Designing a minibinder against a thioesterase-like protein

The target is a thioesterase-like protein with this sequence: MSPSSFEGYSDVVRPEWIDYNGHFNAGYYLVCFDEAIEPWMDFIGLGRTHRRDHKVTTFSAQNNVTYVREVHEGTNLSVSTQLLGFDRKRIHAMQVMWNVDERFVSATCEVMSLHVSEESRRVSEMHDEPYDRLGVVWEEHRMIDIPPQVGQVMSVPGWMDDKNEEEGLK

The starting binder is: SGRIRLSARSSKGDPIFAVVDLEKNTIAALVRNRKTGEARFVKRKMTVDLSELSLEEIVEEVKKAVE

The two are predicted to dock like this:
């Protein structure tokens, strides 16, 4: 058995997710990615019971969504989650939405999650249990190829090159 | 830092992904069932002093801890 990312979310593309133009609405992609966070958090020991008992929460500080290939109403979807990095305050992951029926990637969401104390309302350090789970999950996930969408910076190719060239010639 | 990161296989061939903490004398592991793909987490406080073991001996303790 090869190393594999976390699998804990599935759904079916619903009629209400399709916009006026007949396309899967971009906002509903993010809703699906967000719903996939809860089983992922539960898996790594940051589930609802842990959050309630320790008065902590998590929230997504940044999402970078890339739309790769369209899906249609009635398509069976899944979202996998690959750990990219972590410390006691942050969890960096790549979510991949799959068309399960045709076996292709529909979209990705690179996410930075923050661990937050509900009492202070500030970023806080994880307890040992979720932190240790992330450690062993990382030992599996670091062996998985990194999707090409990870770390993408939006730019127009070459847009800043003329400015940098002019400054460097001086 | 006193942490050793390793992978191994159980006697049944299940993949093991482990972090050994020499300061706390603990083994934490994720074990993946090779037939079903299901993952389970294991954490053990060891009575043997892991810091006195060779790497090969630590791997054997990891395999024992998940059995």
């Amino acid at each position: 058995m090869s190393p594999s990312s976390f699998e804990g979310y599935s759904d079916v593309v619903r009629p209400e997710w399709i916009d006026y133009n007949g396309h899967f609405n971009a906002g509903y992609y993010l809703v699906c990615f967000d719903e996939a966070i809860e089983p992922w958090m539960d898996f790594i020991g940051l589930g609802r019971t842990h959050r309630r008992d320790h008065k902590v929460t998590t929230f997504s500080a940044q999402n970078n969504v890339t739309y790769v290939r369209e899906v249609h109403e009635g398509t069976n979807l899944s979202v996998s989650t690959q750990l990219l990095g972590f410390d006691r305050k942050r969890i960096h992951a790549m979510q991949v939405m799959w068309n399960v029926d045709e076996r292709f990637v529909s979209a990705t969401c690179e996410v930075m999650s923050l661990h937050v104390s509900e009492e202070s309302r500030r970023v806080s350090e994880m307890h040992d249990e979720p932190y240790d789970r992330l450690g062993v999950v990382w030992e599996e996930h670091r062996m998985i190829d990194i999707p090409p969408q990870v770390g993408q910076v939006m730019s127009v190719p070459g847009w800043m090159d003329d400015k940098n060239e002019e400054e460097g010639l001086k | 830092s006193g942490r050793i990161r390793l992978s191994a296989r159980s006697s049944k061939g299940d993949p093991i992904f482990a972090v050994v903490d020499l300061e706390k004398n603990t083994i934490a592991a994720l074990v993946r069932n090779r037939k079903t793909g299901e993952a389970r987490f294991v954490k053990r406080k060891m009575t043997v002093d892991l810091s006195e073991l060779s790497l090969e001996e630590i791997v054997e303790e990891v395999k024992k801890a998940v059995e």

Every effect described here comes from comparing predicted interfaces, so structures and outcomes alike are computed rather than measured.

The first candidate makes three replacements in the starting binder, our initial reference: F17→K, R34→V and K43→H. On the second strand, F17 rests against target E139, E140 and M143. Loop residue R34 grazes target M1, and K43, on the fourth strand, forms a salt bridge with target D132. The result is a large predicted loss. H43 hydrogen-bonds to D132, but K17 hardly reaches the target. Losing the ring's packing is a plausible cause, though the three replacements cannot be separated.

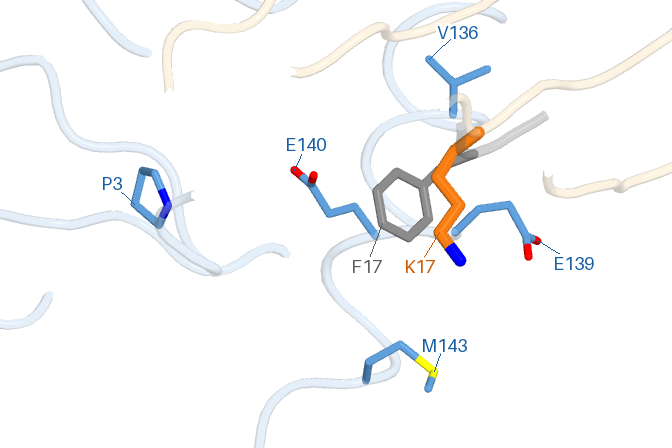
F17→K near target E139, E140 and M143, with the old side chain gray, the new one orange and target residues blue. Here and below, any dashes link polar atoms that lie close in one sampled model; the description keeps to bonds found in a majority of the models.

Next come F17→H, V19→L and A28→S. Beside the F17 patch, binder V19 covers target G135 and V136, while A28, on the third strand, just reaches V136. This candidate ranks far lower. L19 keeps the valine's partners and S28 stays marginal, but H17 loses target M143. A smaller, more polar ring may cover this surface less well, although the other replacements could share the blame.

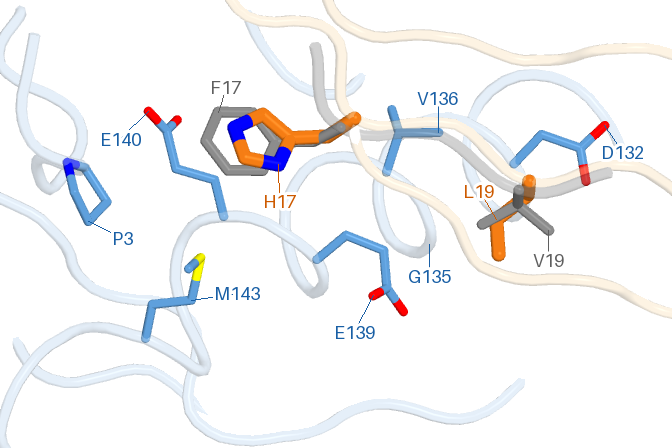
F17→H and V19→L with target G135, V136, E139, E140 and M143.

R34→K changes only the binder loop residue that brushes target M1. The ranking is essentially unchanged, and the reference stays. Lysine makes the same glancing contact and keeps the positive charge, so the target probably sees little difference.

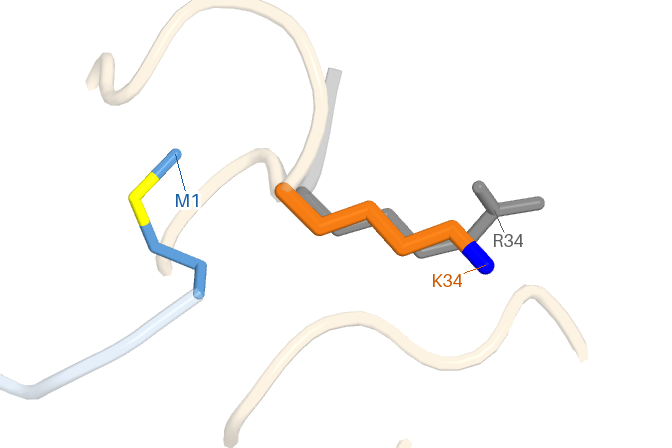
R34→K beside target M1.

Another candidate combines R3→L, F17→R and F41→Y. Binder R3, on the first strand, lies near the like-charged target R88. F17 covers target E139, E140 and M143, and F41, on the fourth strand, nestles against target F43, R133, V136 and V137. The calculation strongly disfavors the combination. It yields no reliable placement of the binder, so there are no new contacts to interpret.

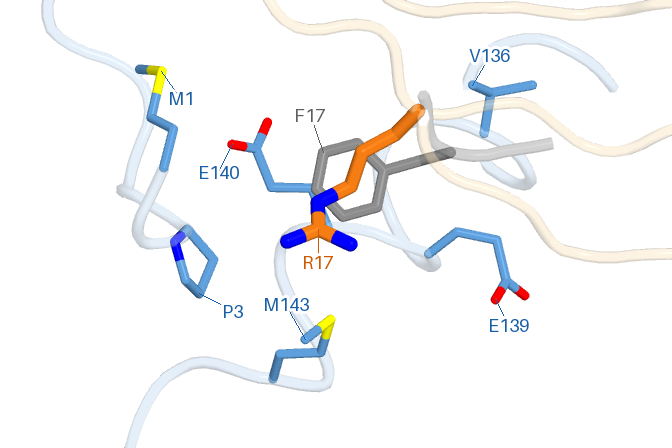
F17→R near target V136, E139, E140 and M143.

On the binder's third strand, R32→Q replaces an arginine that touches target M1 and pairs with target E140. This is predicted to bind worse. Q32 lies against target F43, and the binder shifts: its R5 trades a salt bridge with target E139 for one with E140, and its F17 leaves E139. The arginine's charge seems to help hold the binder in register.

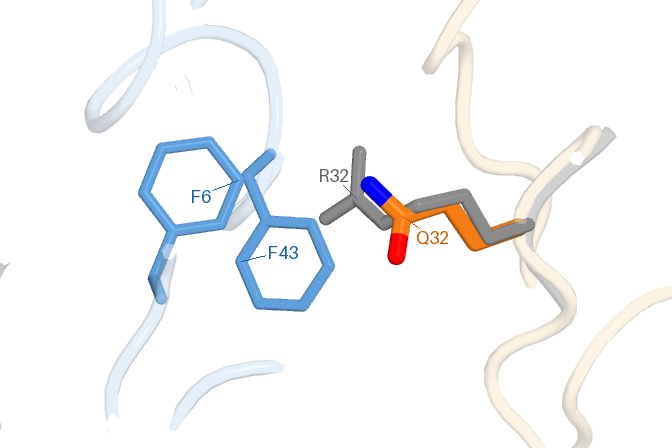
R32→Q near target F6 and F43, with the old binder laid onto the new pose.

D21→N and F41→W are tried together. Binder D21, on the second strand, has no lasting contact, while F41 occupies the patch formed by target F43, R133, V136 and V137. The pair brings a predicted gain and becomes the reference. W41 keeps those partners and adds a hydrogen bond to the backbone of target F43, something an indole NH can offer and a phenyl ring cannot. Binder R3 also picks up target D128 and Y131. Removing a negative charge near target D128 and D132, which N21 skims, may help too, so neither replacement earns sole credit.

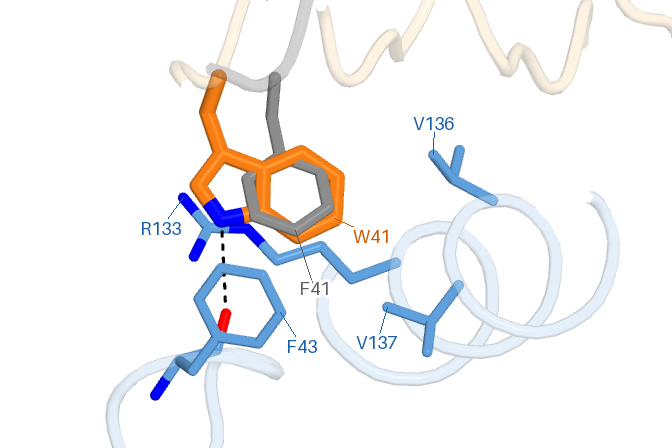
F41→W among target F43, R133, V136 and V137.

The next set is R3→Y, A18→V and N21→Y. Binder R3 now forms salt bridges with target D128 and D132 and leans on Y131. A18 lightly touches target V136 and E139, as N21 does the aspartates. A large predicted loss follows, with no dependable bound structure. Giving up the salt bridges while adding bulky rings could be responsible.

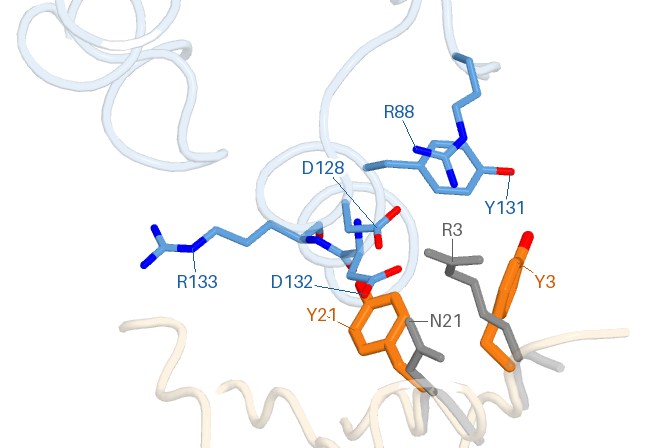
R3→Y and N21→Y near target R88, D128, Y131 and D132, with the variant laid onto the earlier pose.

W41→M exchanges the binder tryptophan that spans target F43, R133, V136 and V137. It ranks far below the reference. Methionine still reaches most of the patch, but misses V137 and makes no backbone hydrogen bond. This single replacement suggests that being hydrophobic is not enough here, and that the broad ring and its donor are useful.

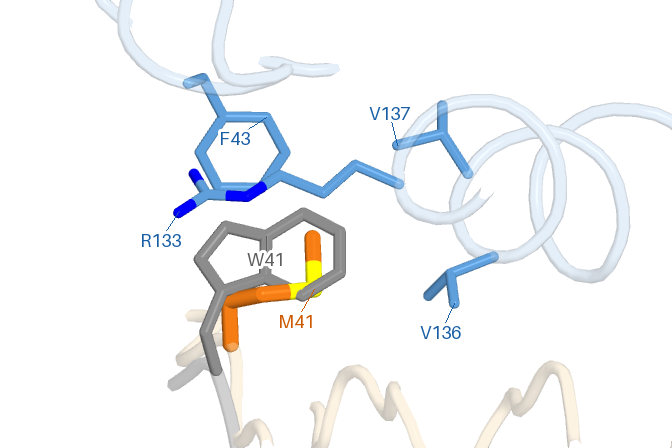
W41→M with target F43, R133, V136 and V137.

A28→L enlarges a third-strand binder residue that only grazes target V136. The calculation favors it, and L28 joins the reference. The leucine settles against target D132, R133 and V136, although binder R3 loses its contact with target Y131. The longer nonpolar side chain probably fills space along the target helix that alanine leaves empty. Even charged residues offer carbon atoms to pack against.

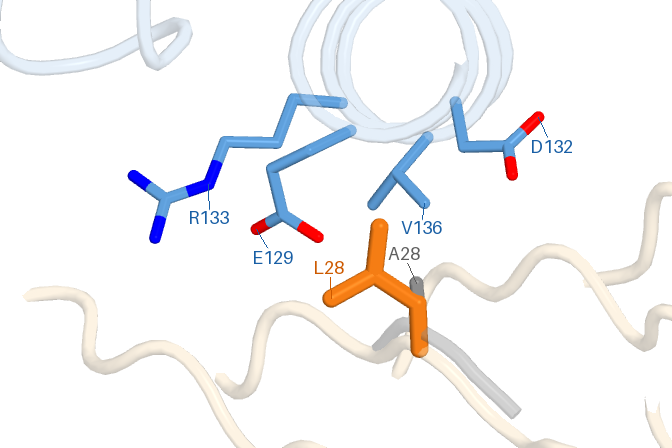
A28→L facing target E129, D132, R133 and V136.

L30→R and R34→I alter a third-strand binder leucine resting on target F43 and the loop arginine near target M1. The candidate is predicted to bind much worse, and its position on the target is uncertain. Since R34 contributes so little contact, placing a charge against the nonpolar F43 is the likelier problem.

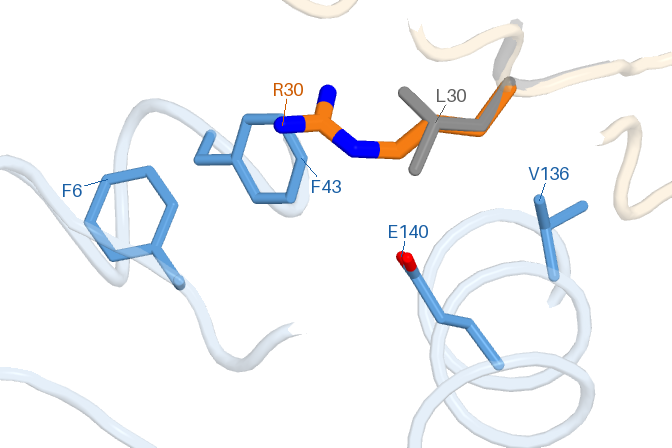
L30→R near target F43, V136 and E140, with the variant laid onto the earlier pose.

Then come F17→R, K24→V and W41→Y. Binder F17 lies on target E139 and E140, loop residue K24 pairs with target D128, and W41 fills its patch beside target F43. Together they are strongly disfavored. R17 still packs and hydrogen-bonds to the E139 backbone, and Y41 preserves the bond to the F43 backbone. However, Y41 misses target V137 and V24 gives up the salt bridge. Hydrogen bonds apparently do not make up for what is lost.

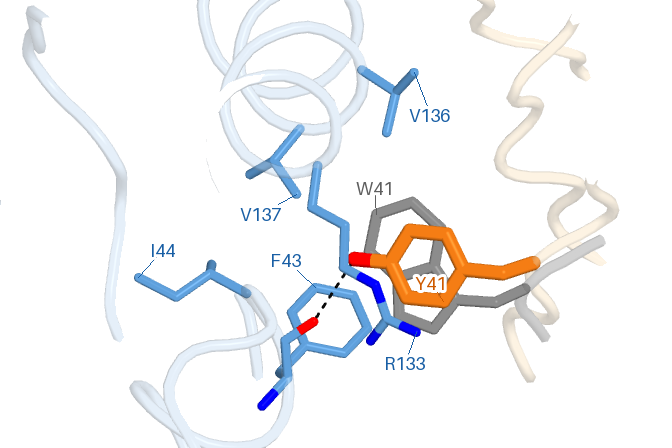
W41→Y with target F43, I44, R133, V136 and V137.

Another candidate carries R3→Y, R9→I and E67→Q. Binder R3 bridges target D128 and D132, R9 on the same strand skims target M1, and the terminal E67 has no steady partner. It ranks lower. Y3 hydrogen-bonds to D132 and I9 lies against M1, but the salt bridges at position 3 are gone. A neutral donor may be a poor substitute for a positive charge beside these aspartates.

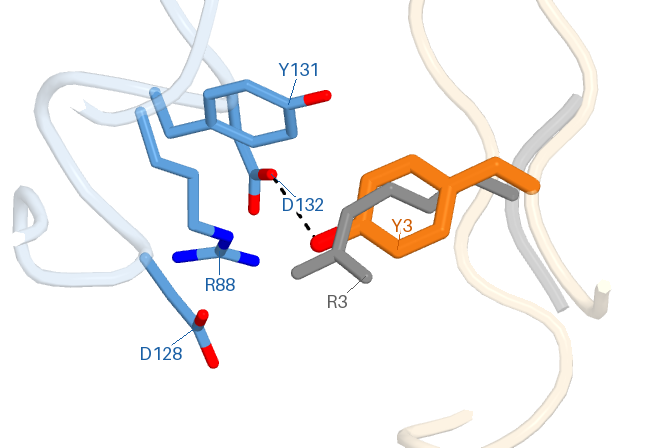
R3→Y beside target R88, D128, Y131 and D132.

F17→G, N21→M and L30→I change the binder's ring over target E139 and E140, its light contact with target D132, and its leucine on target F43. The predicted loss is large, and no trustworthy pose emerges. Glycine removes the side chain altogether and tends to destabilize strands, which makes it a reasonable but unproven suspect.

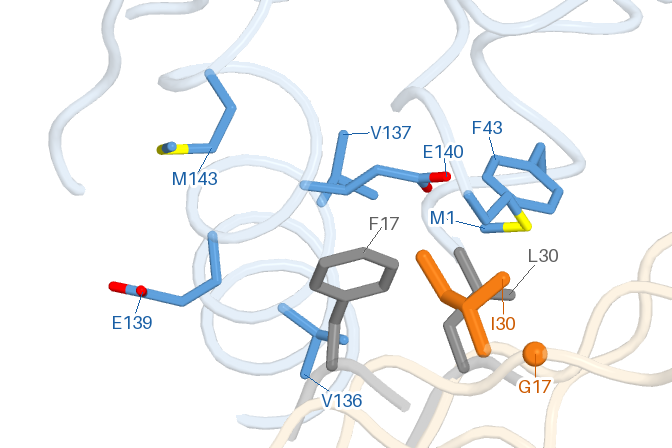
L30→I and F17→G near target F43, V136, E139 and E140.

V19→L and W41→L put leucine at two binder positions. V19 currently touches target D132, G135 and V136, and W41 covers target F43, R133, V136 and V137. This pair ranks far lower. L19 retains only D132, and L41 only R133, without the backbone hydrogen bond. Small additions elsewhere, such as binder L30 meeting target V136, seem unable to offset the thinner packing.

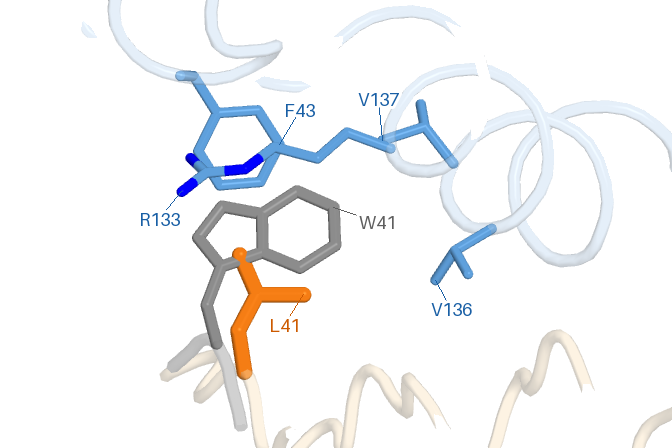
W41→L with target F43, R133, V136 and V137.

K45→P, M46→G and E52→K fall at the end of the binder's fourth strand and in loop positions beyond it, none in steady contact with the target. The candidate is predicted to bind better, and all three replacements pass into the reference. The new residues make no lasting contact either, though binder R3 regains target Y131. The contacts do not really explain this gain; an indirect effect on shape or overall charge is possible.

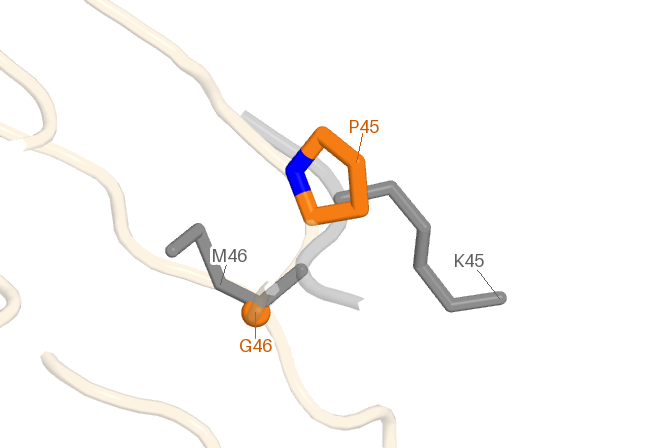
K45→P and M46→G, with no target residue close enough to be drawn.

Next are S7→K, V19→Q and L28→H. Binder S7, on the first strand, brushes target E139, while V19 and L28 together cover target D132, R133, G135 and V136. The calculation strongly disfavors this set and cannot place the binder with confidence. Polar side chains may be ill suited to the close packing around V136.

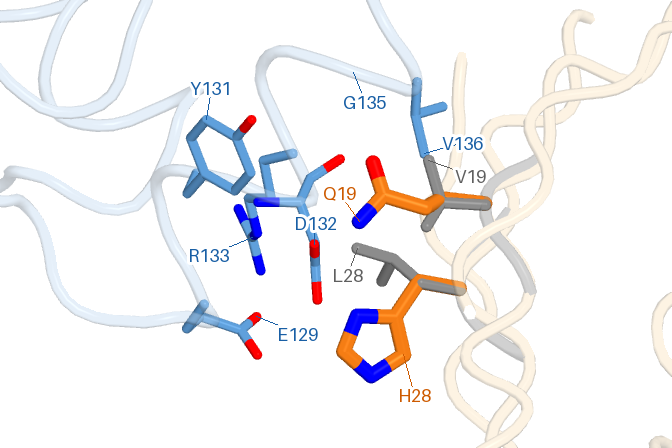
V19→Q and L28→H near target D132, R133, G135 and V136, with the variant laid onto the earlier pose.

L6→K and N21→K change binder strand residues that only graze target E139 and D132, respectively. The outcome is a large predicted loss, even though K21 gains a salt bridge with D132 and K6 remains peripheral. The contacts offer no clear explanation. One possibility is that L6 supports the binder's own fold in a way lysine cannot.

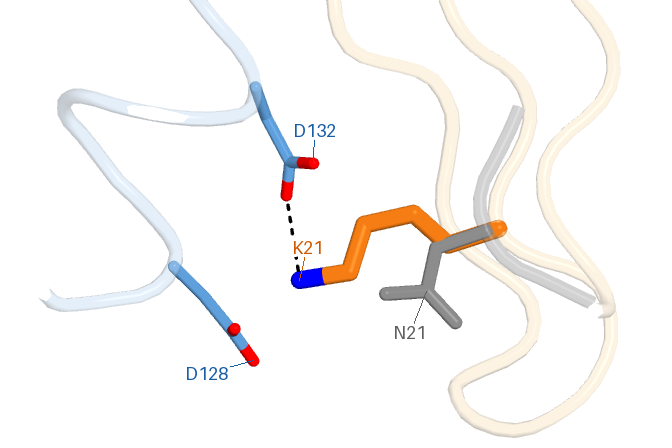
N21→K beside target D128 and D132.

R3→K, L6→F and L28→H come as a group. Binder R3 engages target D128, Y131 and D132, L6 skims target E139, and L28 sits against target D132, R133 and V136. The candidate is predicted to bind far worse. K3 keeps the D132 salt bridge but loses D128 and Y131, F6 stays marginal, and H28 makes only faint contact. Both arginine's wider reach and leucine's snug fit may be missed.

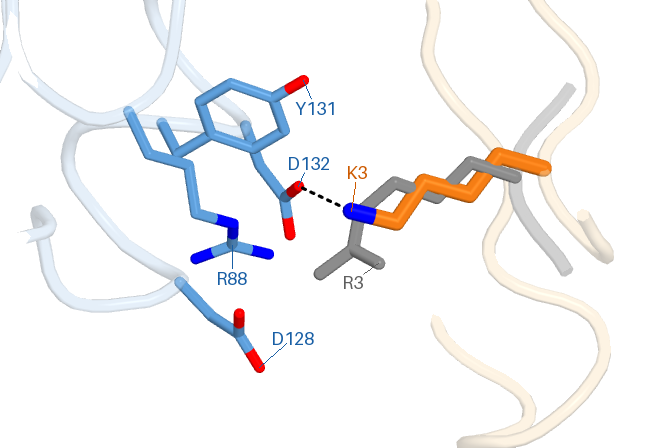
R3→K with target R88, D128, Y131 and D132.

The best design overall carries D21→N, A28→L, F41→W, K45→P, M46→G and E52→K. It ranks far above the start, and its interface is predicted with confidence. Its sequence is: SGRIRLSARSSKGDPIFAVVNLEKNTILALVRNRKTGEARWVKRPGTVDLSKLSLEEIVEEVKKAVE

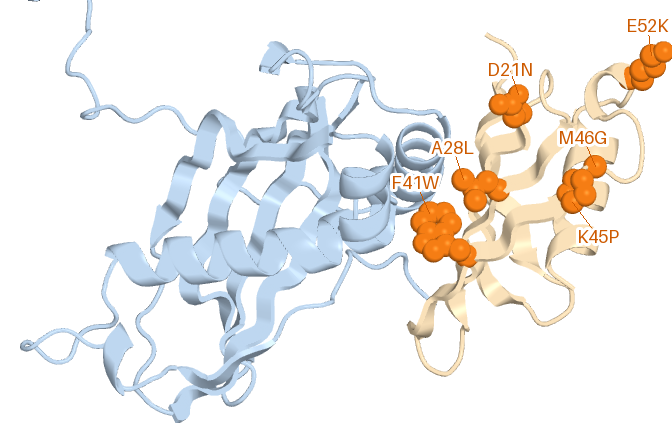
The whole final complex, with the target pale blue, the binder pale orange and side chains that differ from the start as orange spheres.

Against this target, the predictions favor a binder sheet with a well-filled nonpolar center and positive charges around it. Binder position 41 does best with tryptophan, which reaches target V137 while hydrogen-bonding to the backbone of target F43. Leucine at binder position 28 is favored over alanine beside target D132, R133 and V136. Binder F17, V19 and L30 extend the packing over target G135, V136, E139, E140 and F43, though the evidence for them comes only from combined replacements.

At the edges, the favored design pairs binder R3 with target D128 and D132, binder K24 with target D128, binder R32 with target E140, and binder K43 with target E129. The calculation disfavors candidates that shrink W41, neutralize R3 or R32, or put polar or charged side chains at binder positions 17, 19, 28 and 30. A new hydrogen bond or salt bridge does not by itself ensure a predicted gain, so the better prospect is a replacement that adds contact while preserving the existing packing.